A phenylalanine on a helix marks this site on the target, a response regulatory domain-containing protein. Beside it, a loop leads into a strand whose backbone is open to hydrogen bonding. The binder is a nanobody, numbered sequentially along its chain rather than by an antibody scheme. All structures and outcomes here come from a structural model and are plausible predictions, unverified by experiment.

Target sequence: MSDLLSGMRILVLEDEVLIAMDVEQLCRDNGAADVVVARNLAEIDTDRAAMEFQAAIVDVMLDGTSTLDFARHIHERNVPFVFASGYTDLDEIFAAFPDIAVIGKPYSGSDLVEAGAAAAGRRPA

Starting nanobody: DVQLVESGGGLVQPGGSLRLSCAASGFTFSRHSMGWFRQAPGKEREFIGAILPGDGKTYYAISERGRFTISRDNSKNTLYLQMNSLRPEDTAVYYCAALKEGYITIFPPEFYAYWGQGTLVTVSS

Modelled complex:
């Protein structure tokens, strides 16, 4: 349980403060080496993100801005990730990311962390 | 115990129609996205389409070209597949499946938690 994310640097793109705090804490409780939370895309360097994170949890709409271009970039570089969605843009997501897990609202931090771990090839015991 | 039981399969002439049913029990049917898949002999399991919970938005594989219609009746815990203009290439075992709760990604078979045993559809003159 505490080793699920052992050694991983996790990126969290989430603008809802309470969800972001819950996800960050759960990642650290499960052994993540680091967790970086960004509440908008200006807080993150897209090229650096593709090189330094082993998984990402990506809200589809981040502070009113679509994350789909960012997601395409990390997807092309084989960074595992999951989407969190409020059910907008599903047609675009399904067309561009048919193999990426999307967790629909309402979701908890544990739902997102479990799906993110699964995307990275990690299994809870 | 969770059960998904398909029915309505059989032999049909090219150009004919069939309606498949999937009776669900042992879980909260209305909270899950539901999908139809098929597997022809010697081929990979193929996604046909899915229907989300709530407003019941449907998504179809592009290959079916508007011949198939998915619907659900939550009061009867039943999923339906209406198949029209059937062709010999539609011959397959048809499976209904339920997505993991919280997941709305409809294409990967591994995201489906529950599967029926299948019903055979044969399209032949």
């Amino acid at each position: 349980m505490s080793d699920l994310l052992s050694g991983m640097r996790i990126l969290v793109l989430e603008d809802e403060v309470l969800i972001a705090m819950d996800v960050e804490q759960l990642c650290r409780d499960n052994g993540a080496a680091d967790v970086v939370v960004a509440r908008n895309l200006a807080e993150i360097d897209t090229d650096r993100a593709a090189m330094e994170f082993q998984a990402a949890i990506v809200d589809v709409m981040l502070d009113g801005t679509s994350t789909l271009d960012f997601a395409r970039h990390i997807h092309e570089r084989n960074v595992p990730f999951v989407f969190a969605s409020g059910y907008t843009d599903l047609d675009e997501i399904f067309a561009a990311f048919p193999d990426i897990a999307v967790i629909g609202k309402p979701y908890s931090g544990s739902d997102l962390v479990e799906a993110g771990a699964a995307a990275a090839g990690r299994r809870p015991a | 115990d969770v059960q998904l039981v398909e029915s309505g399969g059989g032999l049909v002439q090219p150009g004919g129609s069939l309606r498949l049913s999937c009776a669900a029990s042992g879980f909260t049917f209305s909270r899950h996205s539901m999908g139809w898949f098929r597997q022809a002999p010697g081929k990979e399991r193929e996604f046909i389409g899915a229907i989300l919970p709530g407003d019941g938005k449907t998504y179809y594989a592009i290959s079916e070209r508007g011949r198939f219609t998915i619907s659900r009746d939550n009061s009867k815990n039943t999923l339906y597949l209406q198949m029209n203009s059937l062709r010999p290439e539609d011959t397959a075992v048809y499976y209904c499946a339920a997505l993991k709760e919280g997941y709305i990604t409809i294409f990967p078979p591994e995201f489906y938690a529950y599967w029926g045993q299948g019903t055979l559809v044969t399209v032949s003159s």

In the nanobody's CDR3, Gly102 and Ile104 pair backbone to backbone with target Gly104 and Val102, while Ile106 and Phe107 rest against the target's helical Phe94. From CDR2, Tyr59 also meets Phe94, and Lys57 forms a salt bridge with target Asp91. Each candidate is a mutation of the best nanobody so far, the parent sequence, and is judged against it.

## Candidate 1: Tyr103 to Phe

Mutating Tyr103 to Phe in CDR3 is predicted to impair binding greatly. The tyrosine lies against target Ala101 and Ile103, whereas the mutant cannot be placed reliably. Only the hydroxyl is removed, which suggests that it matters, though the contacts do not show why.

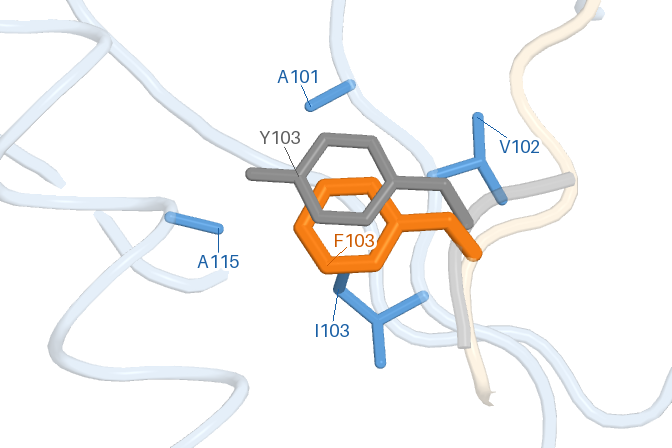
Tyr103 to Phe, with the old side chain in gray, the new one in orange, and target Ala101, Val102, Ile103 and Ala115 in blue. In every panel, a dashed line is a polar contact in that particular model; the text goes by what most predictions agree on, which may be fewer bonds.

## Candidate 2: Pro108 to Asn

Pro108 to Asn, also in CDR3, impairs predicted binding. The proline only grazes target Pro98 and Asp99, and the mutant's position is uncertain. Proline's rigid ring may help by shaping the binder's loop.

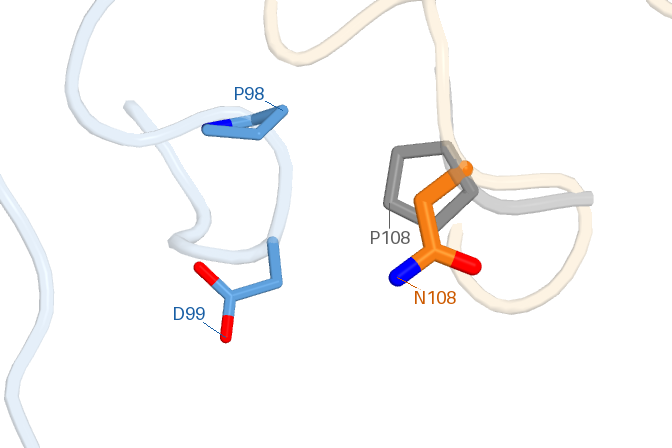
Pro108 to Asn beside target Pro98 and Asp99.

## Candidate 3: Tyr103 to Lys

Changing Tyr103 to Lys is predicted to impair binding severely. No dependable binding geometry emerges. A flexible, charged chain is probably a poor substitute for a ring lying on the nonpolar target residues Ala101 and Ile103.

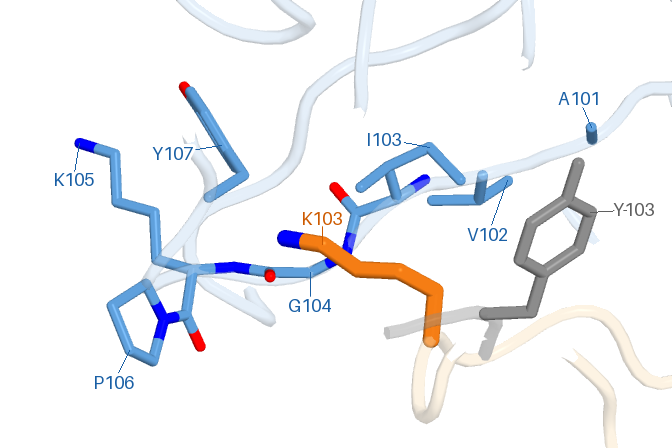
Tyr103 to Lys, laid onto the parent's pose, with target Ala101 through Tyr107.

## Candidate 4: Phe107 to Pro

With Phe107 to Pro, modelled binding is sharply impaired. The phenyl ring spans target Phe94 and Pro98, and the mutant has no trustworthy placement. Proline likely lacks the reach to cover this patch and may also distort CDR3.

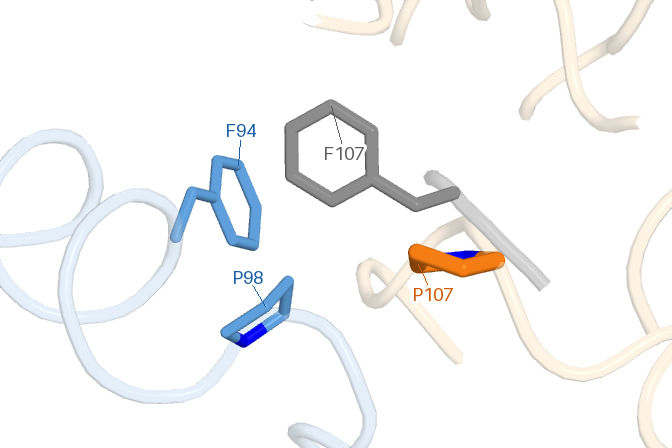
Phe107 to Pro with target Phe94 and Pro98.

## Candidate 5: Phe111 to Glu

Phe111 to Glu, later in CDR3, is expected to impair binding heavily. The original ring sits on target Ala101, while the glutamate's contacts remain unresolved. A carboxylate would plausibly be costly to bury there, especially near the target's acidic Asp99.

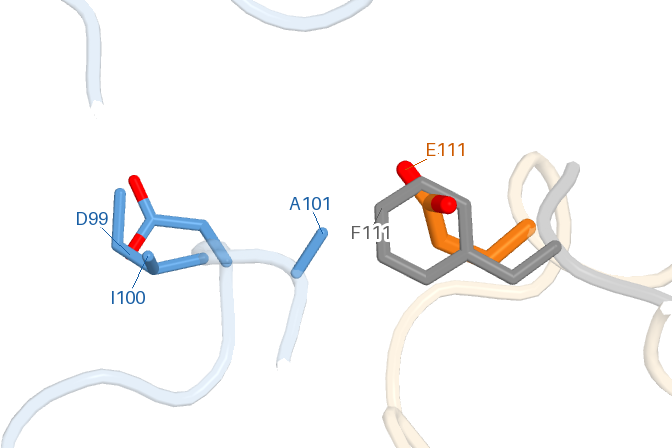
Phe111 to Glu near target Asp99, Ile100 and Ala101.

## Candidate 6: Thr105 to Tyr

The CDR3 mutation Thr105 to Tyr greatly impairs predicted binding. Threonine hydrogen bonds to the backbone of target Ile100 and Val102 and touches Ala101. The mutant finds no convincing fit, perhaps because tyrosine holds its hydroxyl too far out to make those bonds.

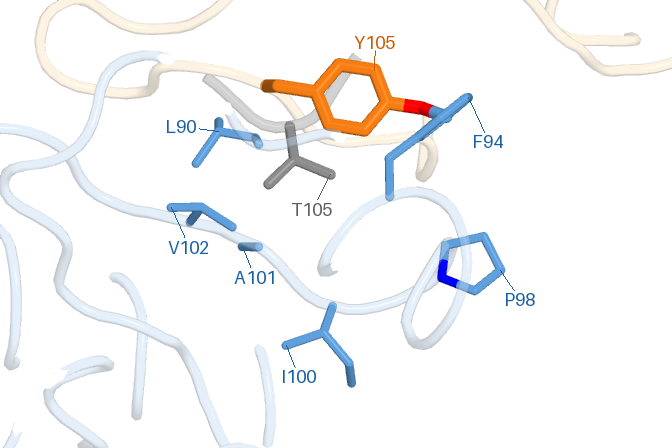
Thr105 to Tyr among target Phe94, Ile100, Ala101 and Val102.

## Candidate 7: Leu52 to Trp

In CDR2, Leu52 to Trp is predicted to impair binding. Leucine just brushes target Leu90, while tryptophan reaches Phe94. Binder Thr105 and Phe111 gain contact with target Ile100, and Phe111 also with Asp99. However, binder Lys57 loses its salt bridge to Asp91 and Tyr59 leaves Phe94, losses that seem to outweigh the gains.

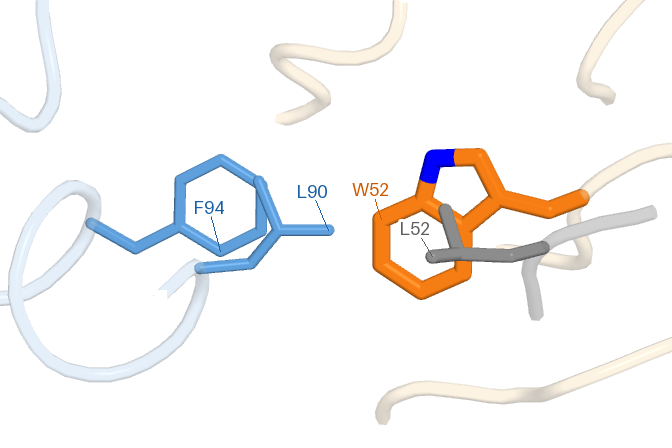
Leu52 to Trp with target Leu90 and Phe94.

## Candidate 8: Ile104 to Leu

In CDR3, Ile104 to Leu is predicted to improve binding greatly. Both isomers contact target Tyr87, Leu90, Val102 and Gly104 and keep the backbone bond to Val102. The gains lie elsewhere, as binder Thr105 and Phe111 now meet target Ile100. Moving the side chain's branch away from the backbone may let the loop settle more snugly. Leu104 joins the parent sequence.

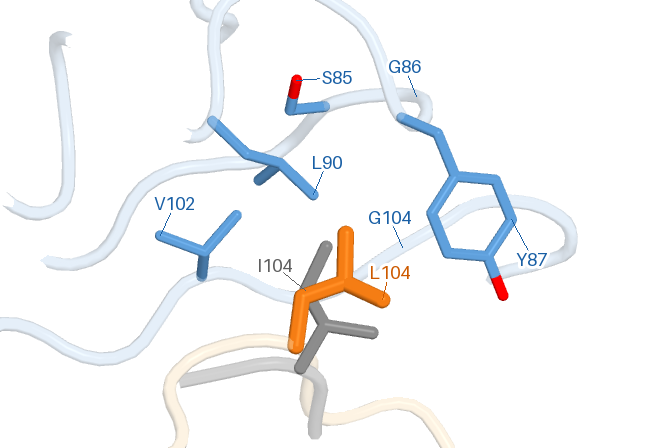
Ile104 to Leu among target Tyr87, Leu90, Val102 and Gly104.

## Candidate 9: Phe111 to Lys

Phe111 to Lys strongly impairs computed binding relative to the new parent. The ring covers target Ile100 and Ala101, but lysine merely skims Asp99. Binder Thr105 also loses its hydrogen bond and packing with Ile100. With either charge faring badly, this position appears to need a nonpolar surface.

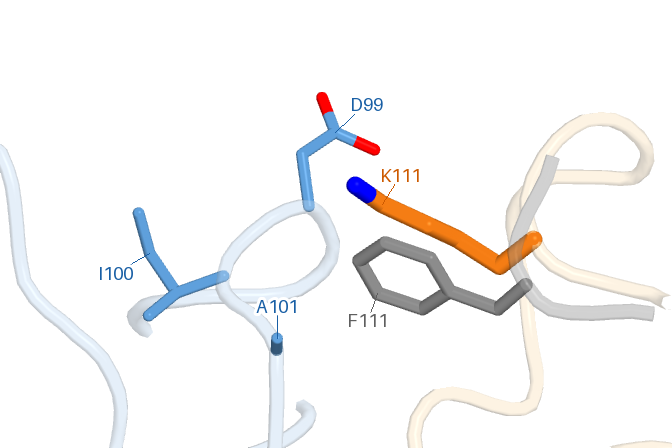
Phe111 to Lys near target Asp99, Ile100 and Ala101.

## Candidate 10: Thr105 to Pro

Mutating Thr105 to Pro is expected to impair binding severely. Proline has neither a hydroxyl nor a backbone NH, and the bonds to target Ile100 and Val102 give way to faint contact with Leu90 and Phe94. Binder Ile106 comes off Phe94, and Phe111 off Ile100. New contacts from binder Phe47 to Phe94, and from Leu52 and Tyr59 to Leu90, apparently cannot compensate.

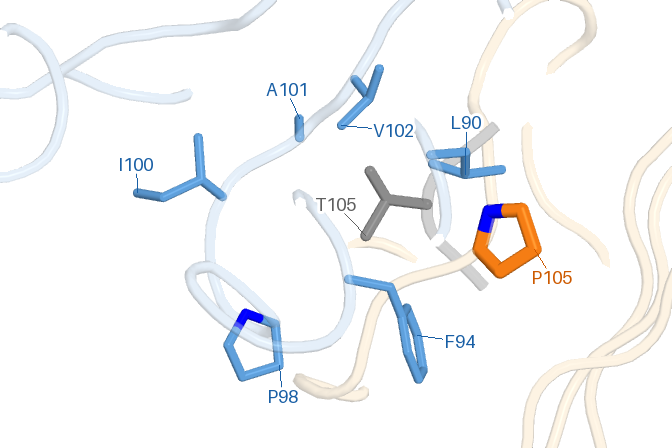
Thr105 to Pro among target Leu90, Phe94, Ile100 and Val102.

## Candidate 11: Leu52 to Ile

Leu52 to Ile brings a large impairment in predicted binding. The mutant cannot be positioned with confidence, and leucine's light touch on target Leu90 does not explain so great an effect.

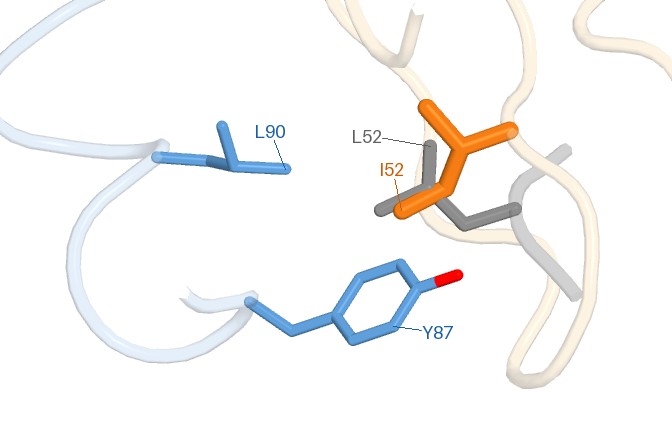
Leu52 to Ile beside target Tyr87 and Leu90.

## Candidate 12: Phe111 to Tyr

Changing Phe111 to Tyr is predicted to impair binding sharply. The ring stays on target Ala101 but loses Ile100. Together with the glutamate and lysine results, this suggests that the spot tolerates little polarity, even a hydroxyl on the same ring.

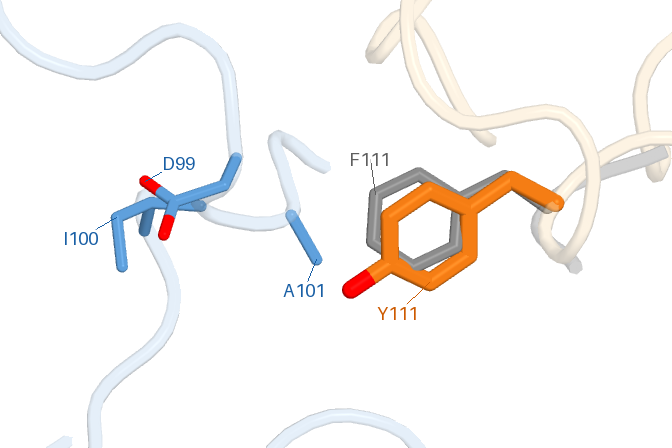
Phe111 to Tyr near target Asp99, Ile100 and Ala101.

## Candidate 13: Thr105 to Ile

With Thr105 to Ile, modelled binding is greatly impaired. Isoleucine leans on target Phe94 instead of bonding to Ile100 and Val102. Binder Ile106 and Phe107 lose Phe94, and Phe111 loses Ile100, although binder Phe47 gains Phe94 and Tyr59 gains Leu90 and Asp91. Isoleucine retains threonine's branching, so the likeliest missing feature, as with tyrosine and proline, is a hydroxyl close to the backbone.

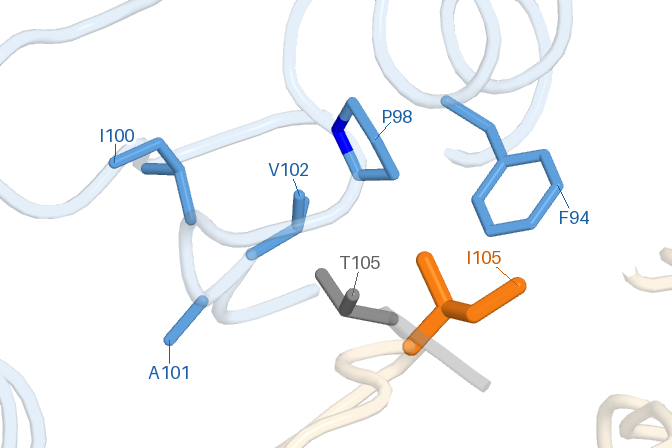
Thr105 to Ile among target Phe94, Ile100, Ala101 and Val102.

## Candidate 14: Leu52 to Val

Leu52 to Val is expected to impair binding heavily. As with isoleucine, no reliable complex emerges to compare with leucine's marginal contact on target Leu90. Both replacements branch next to the backbone, which might disturb CDR2, while tryptophan may be too bulky.

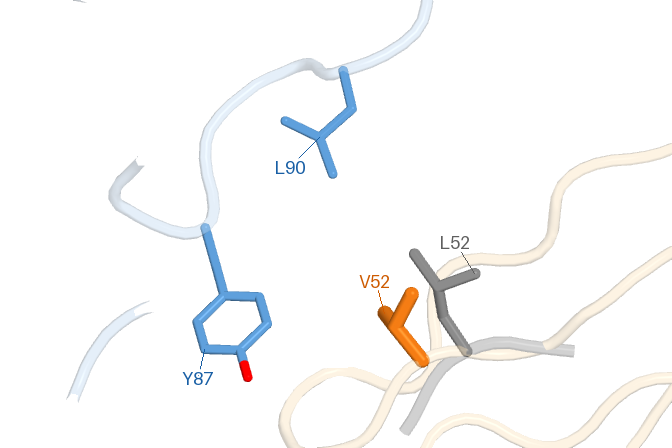
Leu52 to Val beside target Tyr87 and Leu90.

## Candidate 15: Ile106 to Pro

Ile106 to Pro is predicted to improve binding. Proline keeps isoleucine's contact with target Phe94, and the binder's neighboring Thr105 now reaches that ring too. Restricting the backbone here may hold CDR3 in a shape that suits the site. Pro106 is carried forward with Leu104 in the parent sequence.

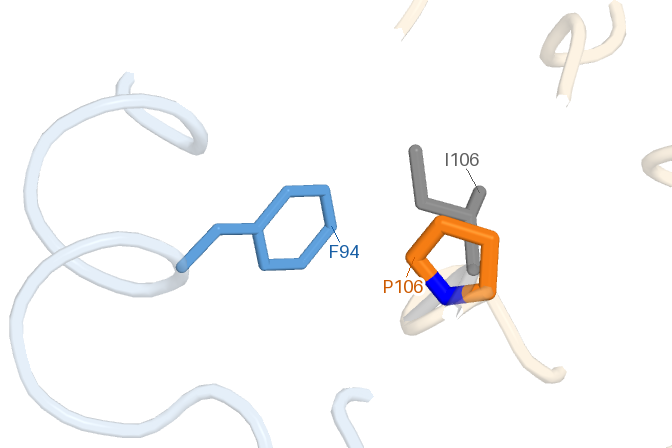
Ile106 to Pro against target Phe94.

## Candidate 16: Gly54 to Ile

The CDR2 mutation Gly54 to Ile strongly impairs predicted binding. Glycine has no lasting contact with the target, whereas isoleucine reaches target Tyr87. That gain does not explain the result, but the loop may need a backbone conformation that glycine adopts more easily.

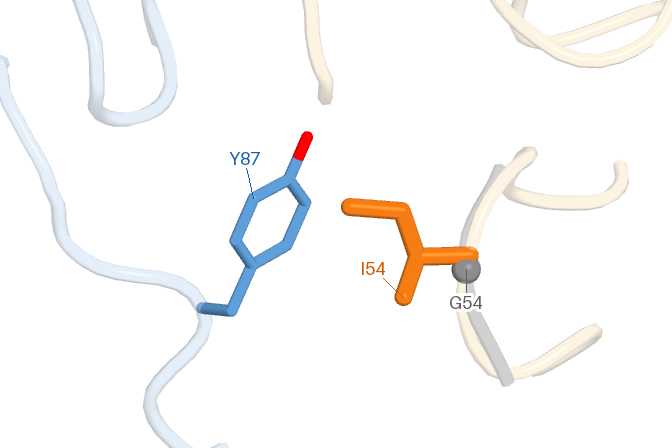
Gly54 to Ile beside target Tyr87.

## Candidate 17: Leu104 to Gln

Mutating Leu104 to Gln is predicted to impair binding greatly. In this parent, leucine touches target Leu90, Val102 and Gly104. Glutamine keeps the backbone bond to Val102 and still meets Leu90 and Gly104, but no longer packs against Val102. Its polar amide probably suits this hydrophobic patch poorly.

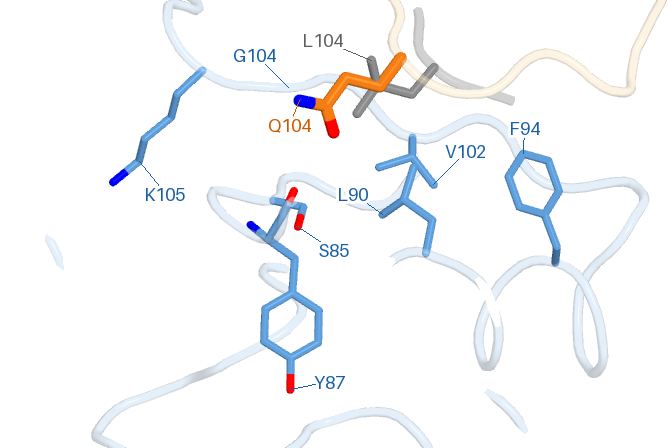
Leu104 to Gln among target Tyr87, Leu90, Val102 and Gly104.

## The final design

The best design combines Ile104 to Leu with Ile106 to Pro. It is predicted to bind far better than the starting nanobody, and its interface is modelled with confidence.

Final sequence: DVQLVESGGGLVQPGGSLRLSCAASGFTFSRHSMGWFRQAPGKEREFIGAILPGDGKTYYAISERGRFTISRDNSKNTLYLQMNSLRPEDTAVYYCAALKEGYLTPFPPEFYAYWGQGTLVTVSS

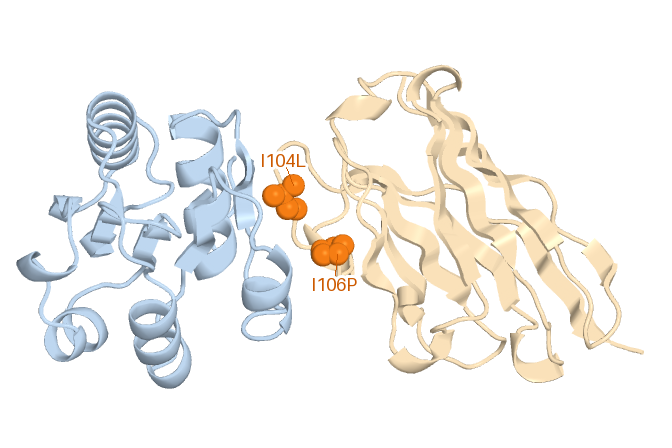
The final complex, with the target in pale blue, the binder in pale orange, and binder Leu104 and Pro106 as orange spheres.

## What this target wants

The predictions favor a CDR3 that pairs with the target's strand and covers the nonpolar surface around it. Binder Gly102 and Leu104 supply the backbone bonds, with leucine preferred over isoleucine or glutamine against target Leu90 and Val102. Binder position 105 favors threonine, which bonds to the backbone of target Ile100 and Val102.

Target Phe94 gathers binder Tyr59, Thr105, Pro106 and Phe107, with proline favored at 106 and the aromatic ring at 107. Binder Tyr103, hydroxyl included, suits target Ala101, Ile103 and Ala115, while the plain ring of Phe111 suits Ile100 and Ala101. Binder Lys57 and Tyr59 make polar contacts with target Asp91, though neither is tested by mutation.

In the binder, the predictions argue against charge at 103, polarity at 104 or 111, proline at 105 or 107, and loss of the short hydroxyl side chain at 105. They also favor keeping Leu52, Gly54 and Pro108, which have little direct contact with the target but may support the shape of the loops.